# Antibody mutations against a YcgL domain protein

The target was the YcgL domain-containing protein P873_08430 from Xanthomonadales, possibly as a single domain, and the binder was an antibody Fv.

Target sequence: MQAFVYKSLRRQGSYLYLARRDDFSTVPEPVLAPLGRLEFVLEFALTADRRLAQADPAVVRRNLTDRGFHLQVPPTMPDPMVDG

Starting Fv: VH: QVQLVESGGGVVQPGRSLRLSCAASGFTFSKYEMHWVRQTPDRGLEWVAIILDGGDEAFYADSVKGRFTISRDNYKNTLYLQMNSLRAEDTAVYFCARDLNTDSSGDGFDYWGQGTLVTVSS VL: DIQMTQSPSTLSASVGDRVTITCRASQSVSNYLAWYQQKPGKAPKLLIYKASTLYTGVPSRFSGSGSGTEFTLTISGLQPDDFVTYYCLQSRVSDTFGQGTKVEIK

Backbone model:
């Protein structure tokens, strides 16, 4: 499946993953509102063997399938933008 | 009273650079996200860039990404747009604008300058 | 990118008329939609933000509605100063303006 990644301007280090490009209709307002303005960063194939630096790819795949989105918040460690 | 005054527009050849300034007064500049927006008679309004109130992050329209840089000096209450590798399609009136700044960005631009004209022609 | 399409491009009306201008988004923008008025030779002025919230000082004859992909600006009882151009703006991702609607006197 394809994943579409967006960076939040106001909440640095937060990324929103979508199953469909620019389709925010599945994301609840309490999740979207704190993120504010978004910028598209990249598209990638989330295959069964795909590895992610800051997330479990199985969890991301499940969330994209079930909800249409996955929210990645910053850990106490490096910026996910370097690894995406 | 809130005022925004753009300057630095002019006529330049393609491939050259130009720096626009926007002088802000009548409000606490350092607390507001700021934008650049451009306009042509045939293409209408086009959003160009936003910068956070602290100047630490910025987003750009795809058409200018990699060529334009938005910046701010919160001590001088001034917003900037550095425009490199200018193209004919960058010809426009450039406005600076203040974000309304409610609890989420993307609300709207409540104050605009009068604009400065940039003409890119050979 | 999310494309914004306004309709009509030009609208002819008389003082006192009620008119509507429509903005359609290619993808949902939730309620992150603003409306602007622009007089010739002037900067735009904010009318409506968050789809339906009237900006301070804007006359109550202006109203906005819609969410998701379809939005409407309504002007109830057109005044002489209202025969100008109107733009919508989405700010969900990579802010995009509509192409504008010119309201002309009949």
């Amino acid at each position: 499946m394809q994943a579409f990644v967006y960076k939040s301007l106001r909440r640095q280090g937060s990324y929103l993953y979508l199953a469909r490009r620019d389709d925010f209709s599945t994301v609840p307002e309490p999740v979207l509102a704190p993120l504010g303005r978004l910028e598209f960063v990249l598209e990638f194939a989330l295959t069964a063997d795909r590895r992610l630096a800051q997330a479990d790819p199985a969890v991301v795949r499940r969330n994209l399938t079930d909800r249409g989105f996955h929210l990645q918040v910053p850990p106490t460690m490096p910026d996910p933008m370097v690894d995406g | 009273q809130v005022q925004l005054v753009e300057s630095g527009g002019g006529v330049v050849q393609p491939g050259r650079s130009l720096r626009l300034s926007c002088a802000a007064s009548g409000f606490t500049f350092s607390k507001y996200e700021m934008h650049w927006v451009r306009q042509t008679p045939d293409r209408g309004l086009e959003w160009v860039a936003i910068i956070l109130d602290g100047g630490d992050e910025a987003f750009y329209a795809d058409s200018v990404k990699g060529r334009f840089t938005i910046s701010r000096d919160n001590y001088k209450n001034t917003l900037y747009l550095q425009m490199n590798s200018l193209r004919a399609e960058d010809t426009a009136v450039y406005f600076c604008a203040r974000d309304l700044n409610t609890d989420s960005s993307g609300d709207g631009f409540d104050y605009w300058g009068q604009g400065t004209l940039v003409t890119v022609s050979s | 990118d999310i494309q914004m399409t306004q309709s009509p491009s030009t609208l002819s009306a008389s003082v006192g008329d009620r008119v509507t201008i429509t903005c359609r988004a290619s993808q949902s923008v939730s309620n992150y939609l603003a409306w602007y008025q622009q007089k010739p030779g002037k900067a735009p002025k904010l009318l409506i933000y968050k789809a339906s919230t009237l900006y301070t000082g804007v006359p109550s004859r202006f109203s906005g509605s819609g969410s998701g992909t379809e939005f409407t600006l309504t002007i109830s009882g057109l005044q002489p100063d209202d025969f100008v151009t109107y733009y919508c703006l989405q700010s969900r991702v990579s802010d995009t303006f509509g192409q504008g609607t010119k309201v002309e006197i009949k």

The site comprised strand residues K7, L38 and E39, with neighboring loops carrying L9, R10, Q12, D22, F24, G36 and R37. Numbering is sequential along each chain, and residues not labeled heavy or light belong to the target. All structures and effects came from computation, with no experimental measurement. Each design was compared with the parent, the best design up to that point.

## Heavy E57P + heavy S105G + heavy G106I + light D95S

Heavy E57 formed a salt bridge with K7, and light D95 formed one with R37. Heavy S105 bonded to the R37 backbone, and heavy G106 grazed R37.

Predicted affinity was essentially unchanged, so the parent stayed. Both bridges disappeared, but heavy P57 met L9, heavy I106 lay against G36 and R37, and light S95 hydrogen-bonded to R37. These gains may have offset the losses.

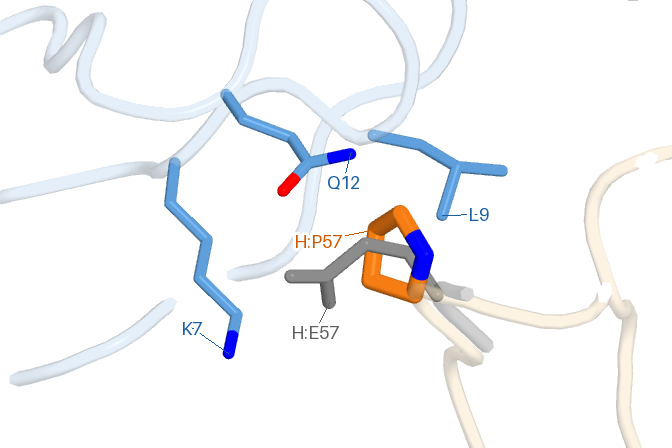
Heavy E57P with target K7, L9 and Q12, showing the old side chain in gray, the new in orange and target residues in blue. Here and below, any dashes link polar atoms that lie close in one sampled model; a bond that most other predictions lack is treated as absent in the text.

## Heavy I50Y

Heavy I50, in CDR-H2, rested against L9 and R37.

The design was predicted to bind about as tightly and was not kept. Tyrosine touched the same residues, while heavy S104 replaced heavy L52 against L9. The larger ring apparently reshuffled contacts without improving them.

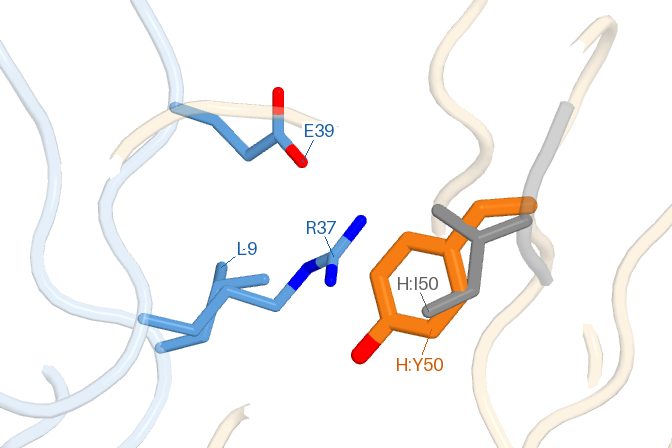
Heavy I50Y with target L9, R37 and E39, the old binder overlaid on the new pose.

## Heavy I50N + heavy L52A + light S94T + light D95S

Heavy I50 and heavy L52 both covered L9. Light S94 brushed L38, and light D95 paired with R37.

Predicted affinity fell steeply, and the design was dropped. No reliable binding arrangement emerged. Stripping hydrophobic cover from L9 was a plausible cause, though no mutation was isolated.

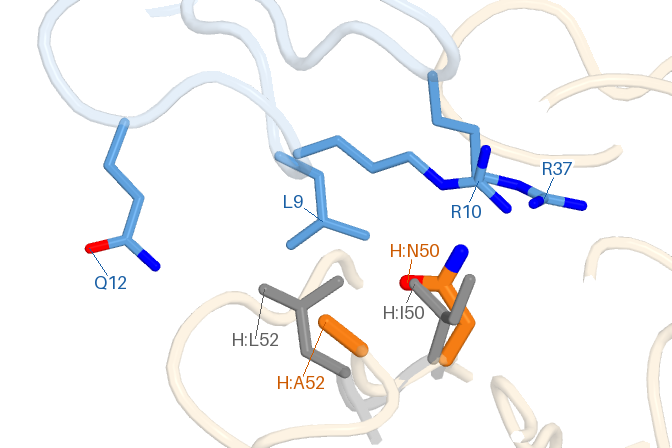
Heavy I50N + heavy L52A overlaid on the parent's pose, with target L9, R10, Q12 and R37.

## Heavy E57R + heavy N101Q + light Y32Q + light R92G

Heavy E57 paired with K7, and light R92 touched F24 and bonded to the G36 and L38 backbones. Heavy N101 lay marginally against R10, as did light Y32 against E29, L32 and A33.

This design was predicted to bind more weakly and was set aside. Heavy R57 reached the S8 and L9 backbones, neither glutamine held a steady contact, and light G92 only skimmed the target. A positive charge near K7 or a more flexible CDR-L3 may have contributed.

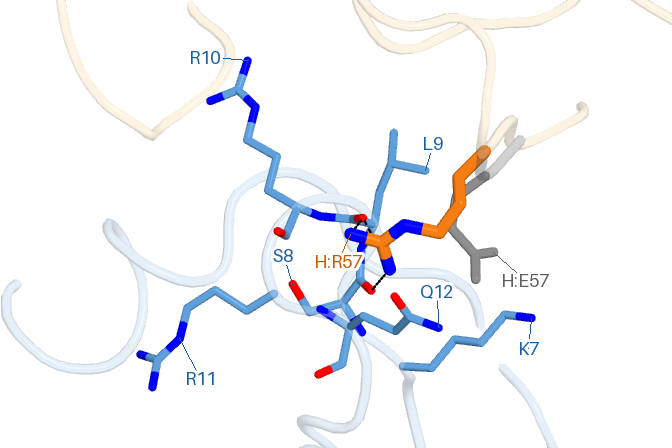
Heavy E57R with target K7, S8, L9, R10 and Q12.

## Heavy I50F + heavy F59V + heavy D99S + light R92E

Heavy F59 spread across K7, L9 and R37 through E39, while heavy I50 touched L9 and R37. Heavy D99 bridged to R37, and light R92 bonded to G36 and L38.

Predicted binding was far weaker, with no dependable pose, and the parent remained. Losing the broad ring of heavy F59 was one suspect, since valine offers much less surface.

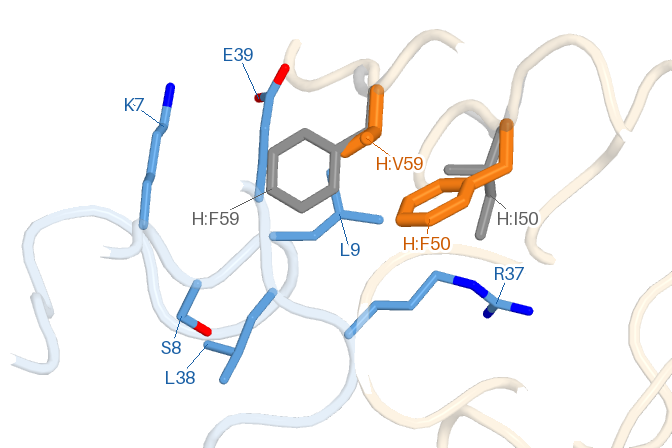
Heavy F59V + heavy I50F overlaid on the parent's pose, with target K7, L9, R37, L38 and E39.

## Heavy I50Q + heavy L52P + light S91Y

Heavy I50 contacted L9 and R37, heavy L52 contacted L9, and light S91 grazed R37.

Predicted affinity decreased, and the design was discarded. Both new heavy residues still met L9, but heavy Q50 lost R37, and light Y91 remained peripheral. Proline may have strained CDR-H2, although the contacts did not settle the cause.

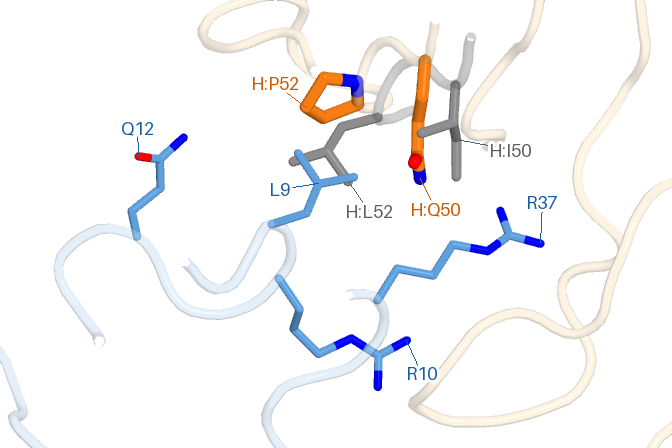
Heavy I50Q + heavy L52P with target L9, R10, Q12 and R37.

## Light R92S

Light R92 leaned on F24 and hydrogen-bonded to the G36 and L38 backbones.

Predicted affinity held level, leaving the parent in place. The pose shifted, bringing heavy D62 into a salt bridge with R21. Serine kept the L38 bond, which used only main-chain atoms, so the arginine side chain seemed dispensable here.

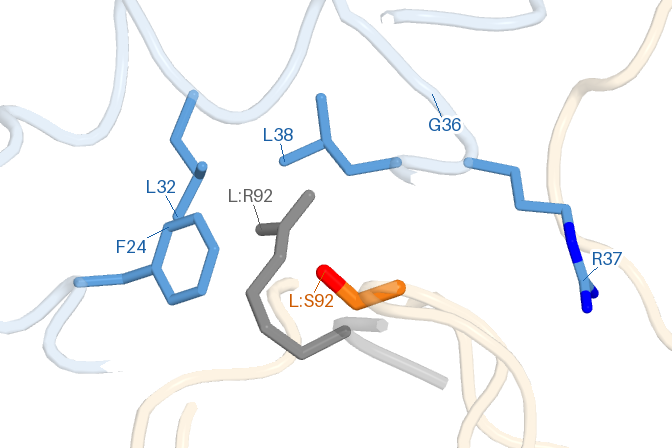
Light R92S with target F24, G36, R37 and L38.

## Heavy I50T + heavy L52E + light S91I

Heavy I50 and heavy L52 flanked L9, and light S91 sat at the edge of R37.

No clear change in affinity was predicted, and the design was not adopted. Heavy T50 touched only R37, while heavy E52 retained L9 and hydrogen-bonded to Q12. That bond may have helped offset the loss of others, including light R92's to L38.

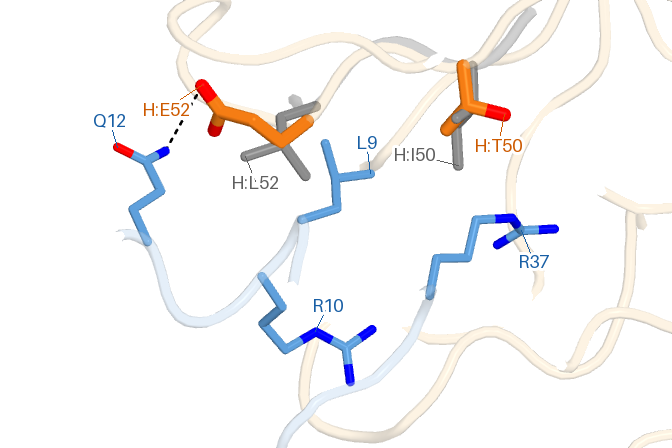
Heavy L52E + heavy I50T with target L9, R10, Q12 and R37.

## Light S91Y

Light S91, in CDR-L3, made only glancing contact with R37.

Predicted binding was comparable, and the parent stood. Tyrosine engaged R37 no further. Its neutrality suggested that the earlier decrease with heavy I50Q + heavy L52P + light S91Y came from the heavy mutations.

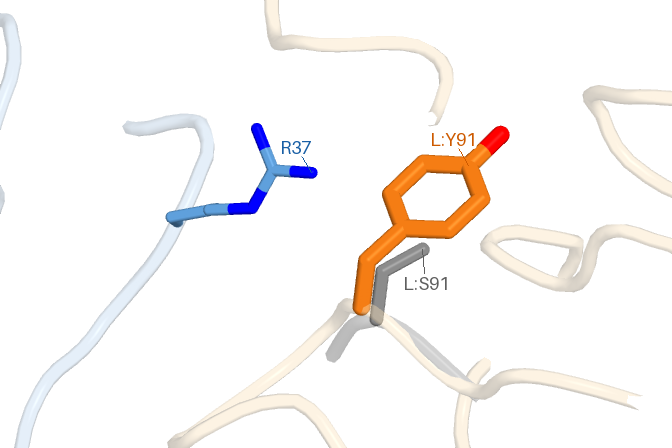
Light S91Y with target R37.

## Heavy L52M + heavy D103N + light Y32L + light R92N

Heavy L52 touched L9, and light R92 bonded to G36 and L38. Heavy D103 brushed R10, and light Y32 brushed E29, L32 and A33.

Predicted affinity again stayed similar, so nothing was carried forward. In a shifted pose, heavy M52 kept L9, light N92 kept both bonds, and light L32 met G36. The replacements seemed largely to do the same jobs.

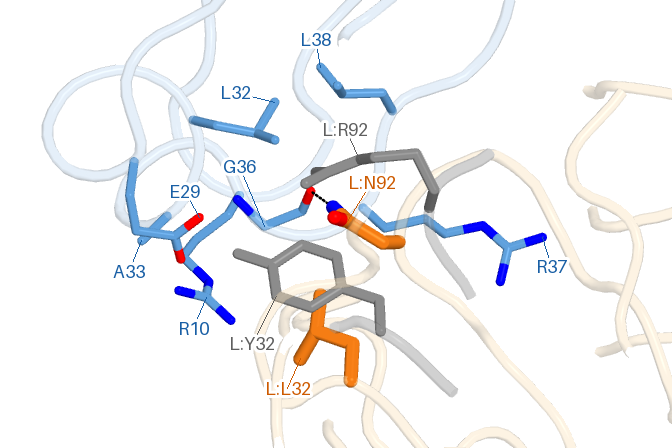
Light R92N + light Y32L with target E29, L32, A33, G36, R37 and L38.

## Light D95H

Light D95 lay against R37 and formed a salt bridge with it.

The design was predicted to bind more tightly and became the parent. Histidine hydrogen-bonded to E39 and the pose shifted, with heavy E33 now pairing with R37 and heavy D62 with R21. Removing a negative charge near E39 may have favored this arrangement, while R37 still had acidic partners.

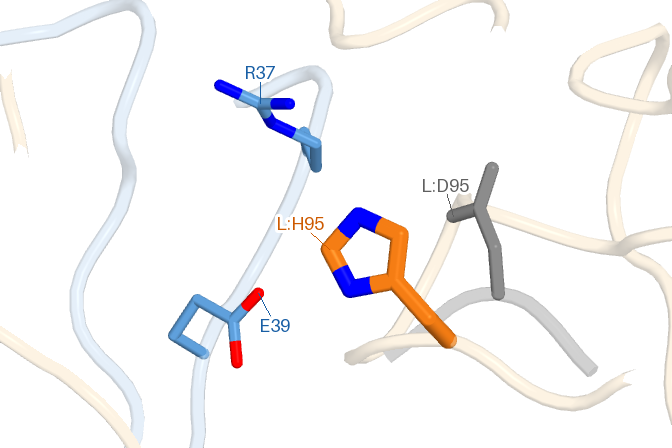
Light D95H with target R37 and E39.

## Heavy E57Y + heavy G106W + light Y32W

In the new parent, heavy E57 paired with K7 and heavy G106 skimmed R37. Light Y32 now hydrogen-bonded to R10 and touched G36.

A large decrease in predicted affinity ruled this design out. It found no trustworthy pose. The added aromatic bulk may have crowded the interface while removing polar partners for K7 and R10.

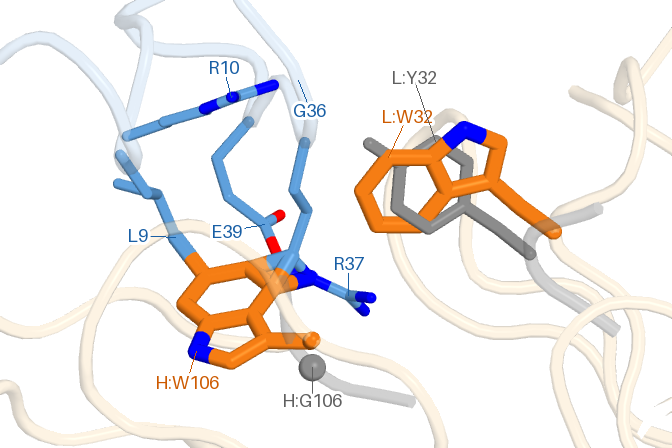
Light Y32W + heavy G106W with target L9, R10, G36, R37 and E39.

## Heavy E33D + heavy I50R + heavy F59R + light H95Y

Heavy E33 bridged to R37, and heavy I50 grazed R37 and E39. Heavy F59 covered K7, L9 and E39, and light H95 bonded to E39.

The design was predicted to bind much more weakly and was abandoned. Its placement was uncertain. Arginines near K7 and R37 could have been repelled, and the ring of heavy F59 was again missing.

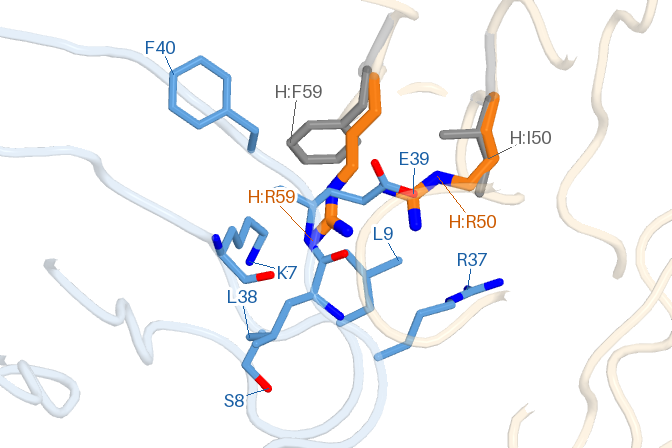
Heavy F59R + heavy I50R overlaid on the parent's pose, with target K7, L9, R37 and E39.

## Light Y32I

Light Y32, in CDR-L1, hydrogen-bonded to R10 and rested on G36.

Predicted affinity decreased, so tyrosine stayed. Isoleucine contacted G36 and R37 but could not bond to R10, the likely cost. Leucine had been tolerated here among other mutations, but in a parent lacking that bond.

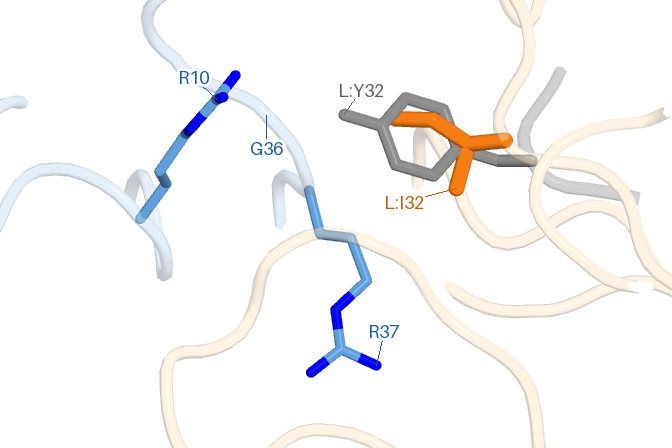
Light Y32I with target R10, G36 and R37.

## Heavy D99N + light V93M + light S94G

Heavy D99 paired with R37. Light V93 touched Y6, F24 and L38, and light S94 shared a main-chain hydrogen bond with L38.

Predicted affinity increased, and this design became the parent. Heavy N99 gave up the salt bridge, light M93 retained only F24, and light G94 preserved the L38 bond. Light Q27 gained a bond to the S25 backbone, but the contacts did not clearly explain the improvement.

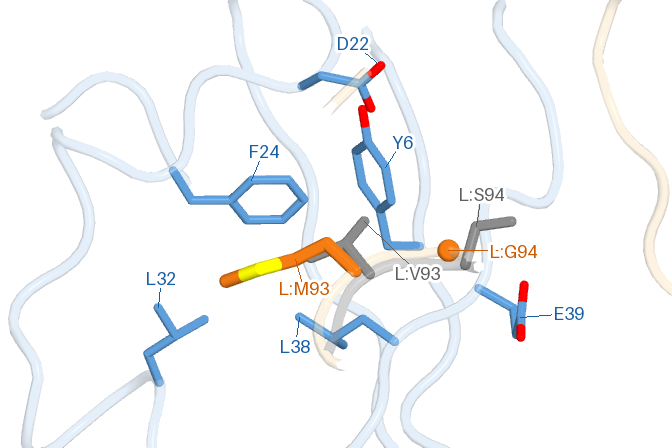
Light V93M + light S94G with target Y6, F24 and L38.

## Heavy I50T + heavy S105E + light S28T + light H95T

Heavy I50 grazed R37 and E39, and light H95 bonded to E39. Neither heavy S105 nor light S28 held a steady contact.

Tighter binding was predicted, and all four mutations were kept. Heavy E105 formed a salt bridge with R10, light Q27 settled against F24, and the threonines made only faint contacts. The bridge was a plausible contributor but was not tested alone. The gain despite losing the E39 bond suggested that histidine was not essential at light 95.

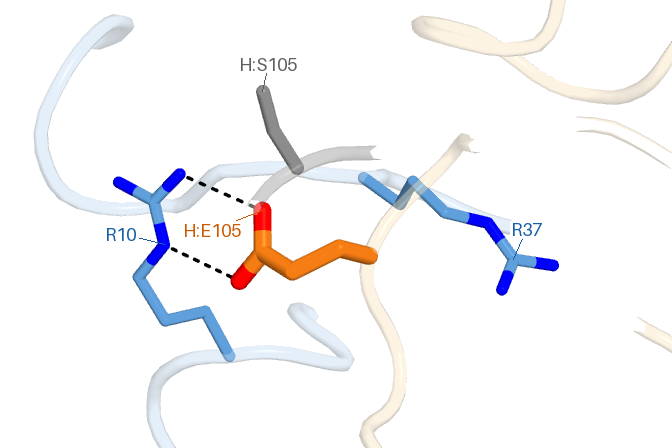
Heavy S105E with target R10 and R37.

## What the predictions favored

That last design was the best overall, with a confidently modeled interface and much higher predicted affinity than the start. It carried heavy I50T + heavy D99N + heavy S105E + light S28T + light V93M + light S94G + light D95T.

Final Fv: VH: QVQLVESGGGVVQPGRSLRLSCAASGFTFSKYEMHWVRQTPDRGLEWVATILDGGDEAFYADSVKGRFTISRDNYKNTLYLQMNSLRAEDTAVYFCARNLNTDSEGDGFDYWGQGTLVTVSS VL: DIQMTQSPSTLSASVGDRVTITCRASQTVSNYLAWYQQKPGKAPKLLIYKASTLYTGVPSRFSGSGSGTEFTLTISGLQPDDFVTYYCLQSRMGTTFGQGTKVEIK

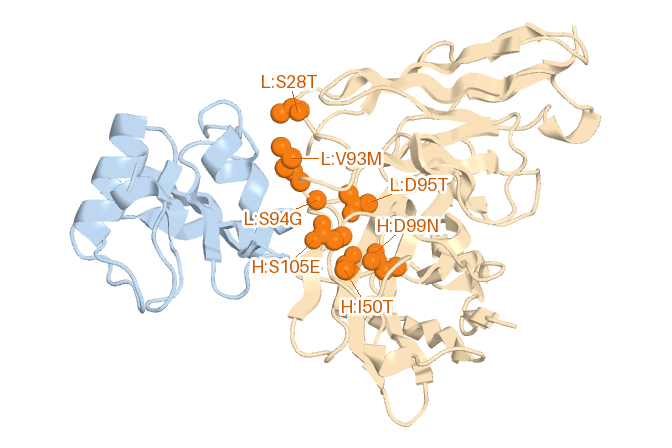
The final complex, with the target pale blue, the binder pale orange and side chains differing from the start as orange spheres.

The predictions favored acidic partners for the target's basic residues: heavy E33 for R37, heavy E57 for K7, heavy D62 for R21 and heavy E105 for R10. They also favored tyrosine at light 32, bonding to R10. Nonpolar cover came from heavy L52 and heavy F59 on L9, and light I2 and light M93 on F24. CDR-L3 held L38 through the main chain at light 92 and 94, where side-chain identity seemed less important.

More acid was not always preferred, as the best design had neutral residues at heavy 99 and at light 95, near E39. The predictions argued against replacing heavy F59, placing arginines near K7 and R37, shrinking both heavy 50 and 52 to asparagine and alanine, or adding several bulky aromatics together, though each of these warnings rested on combined mutations.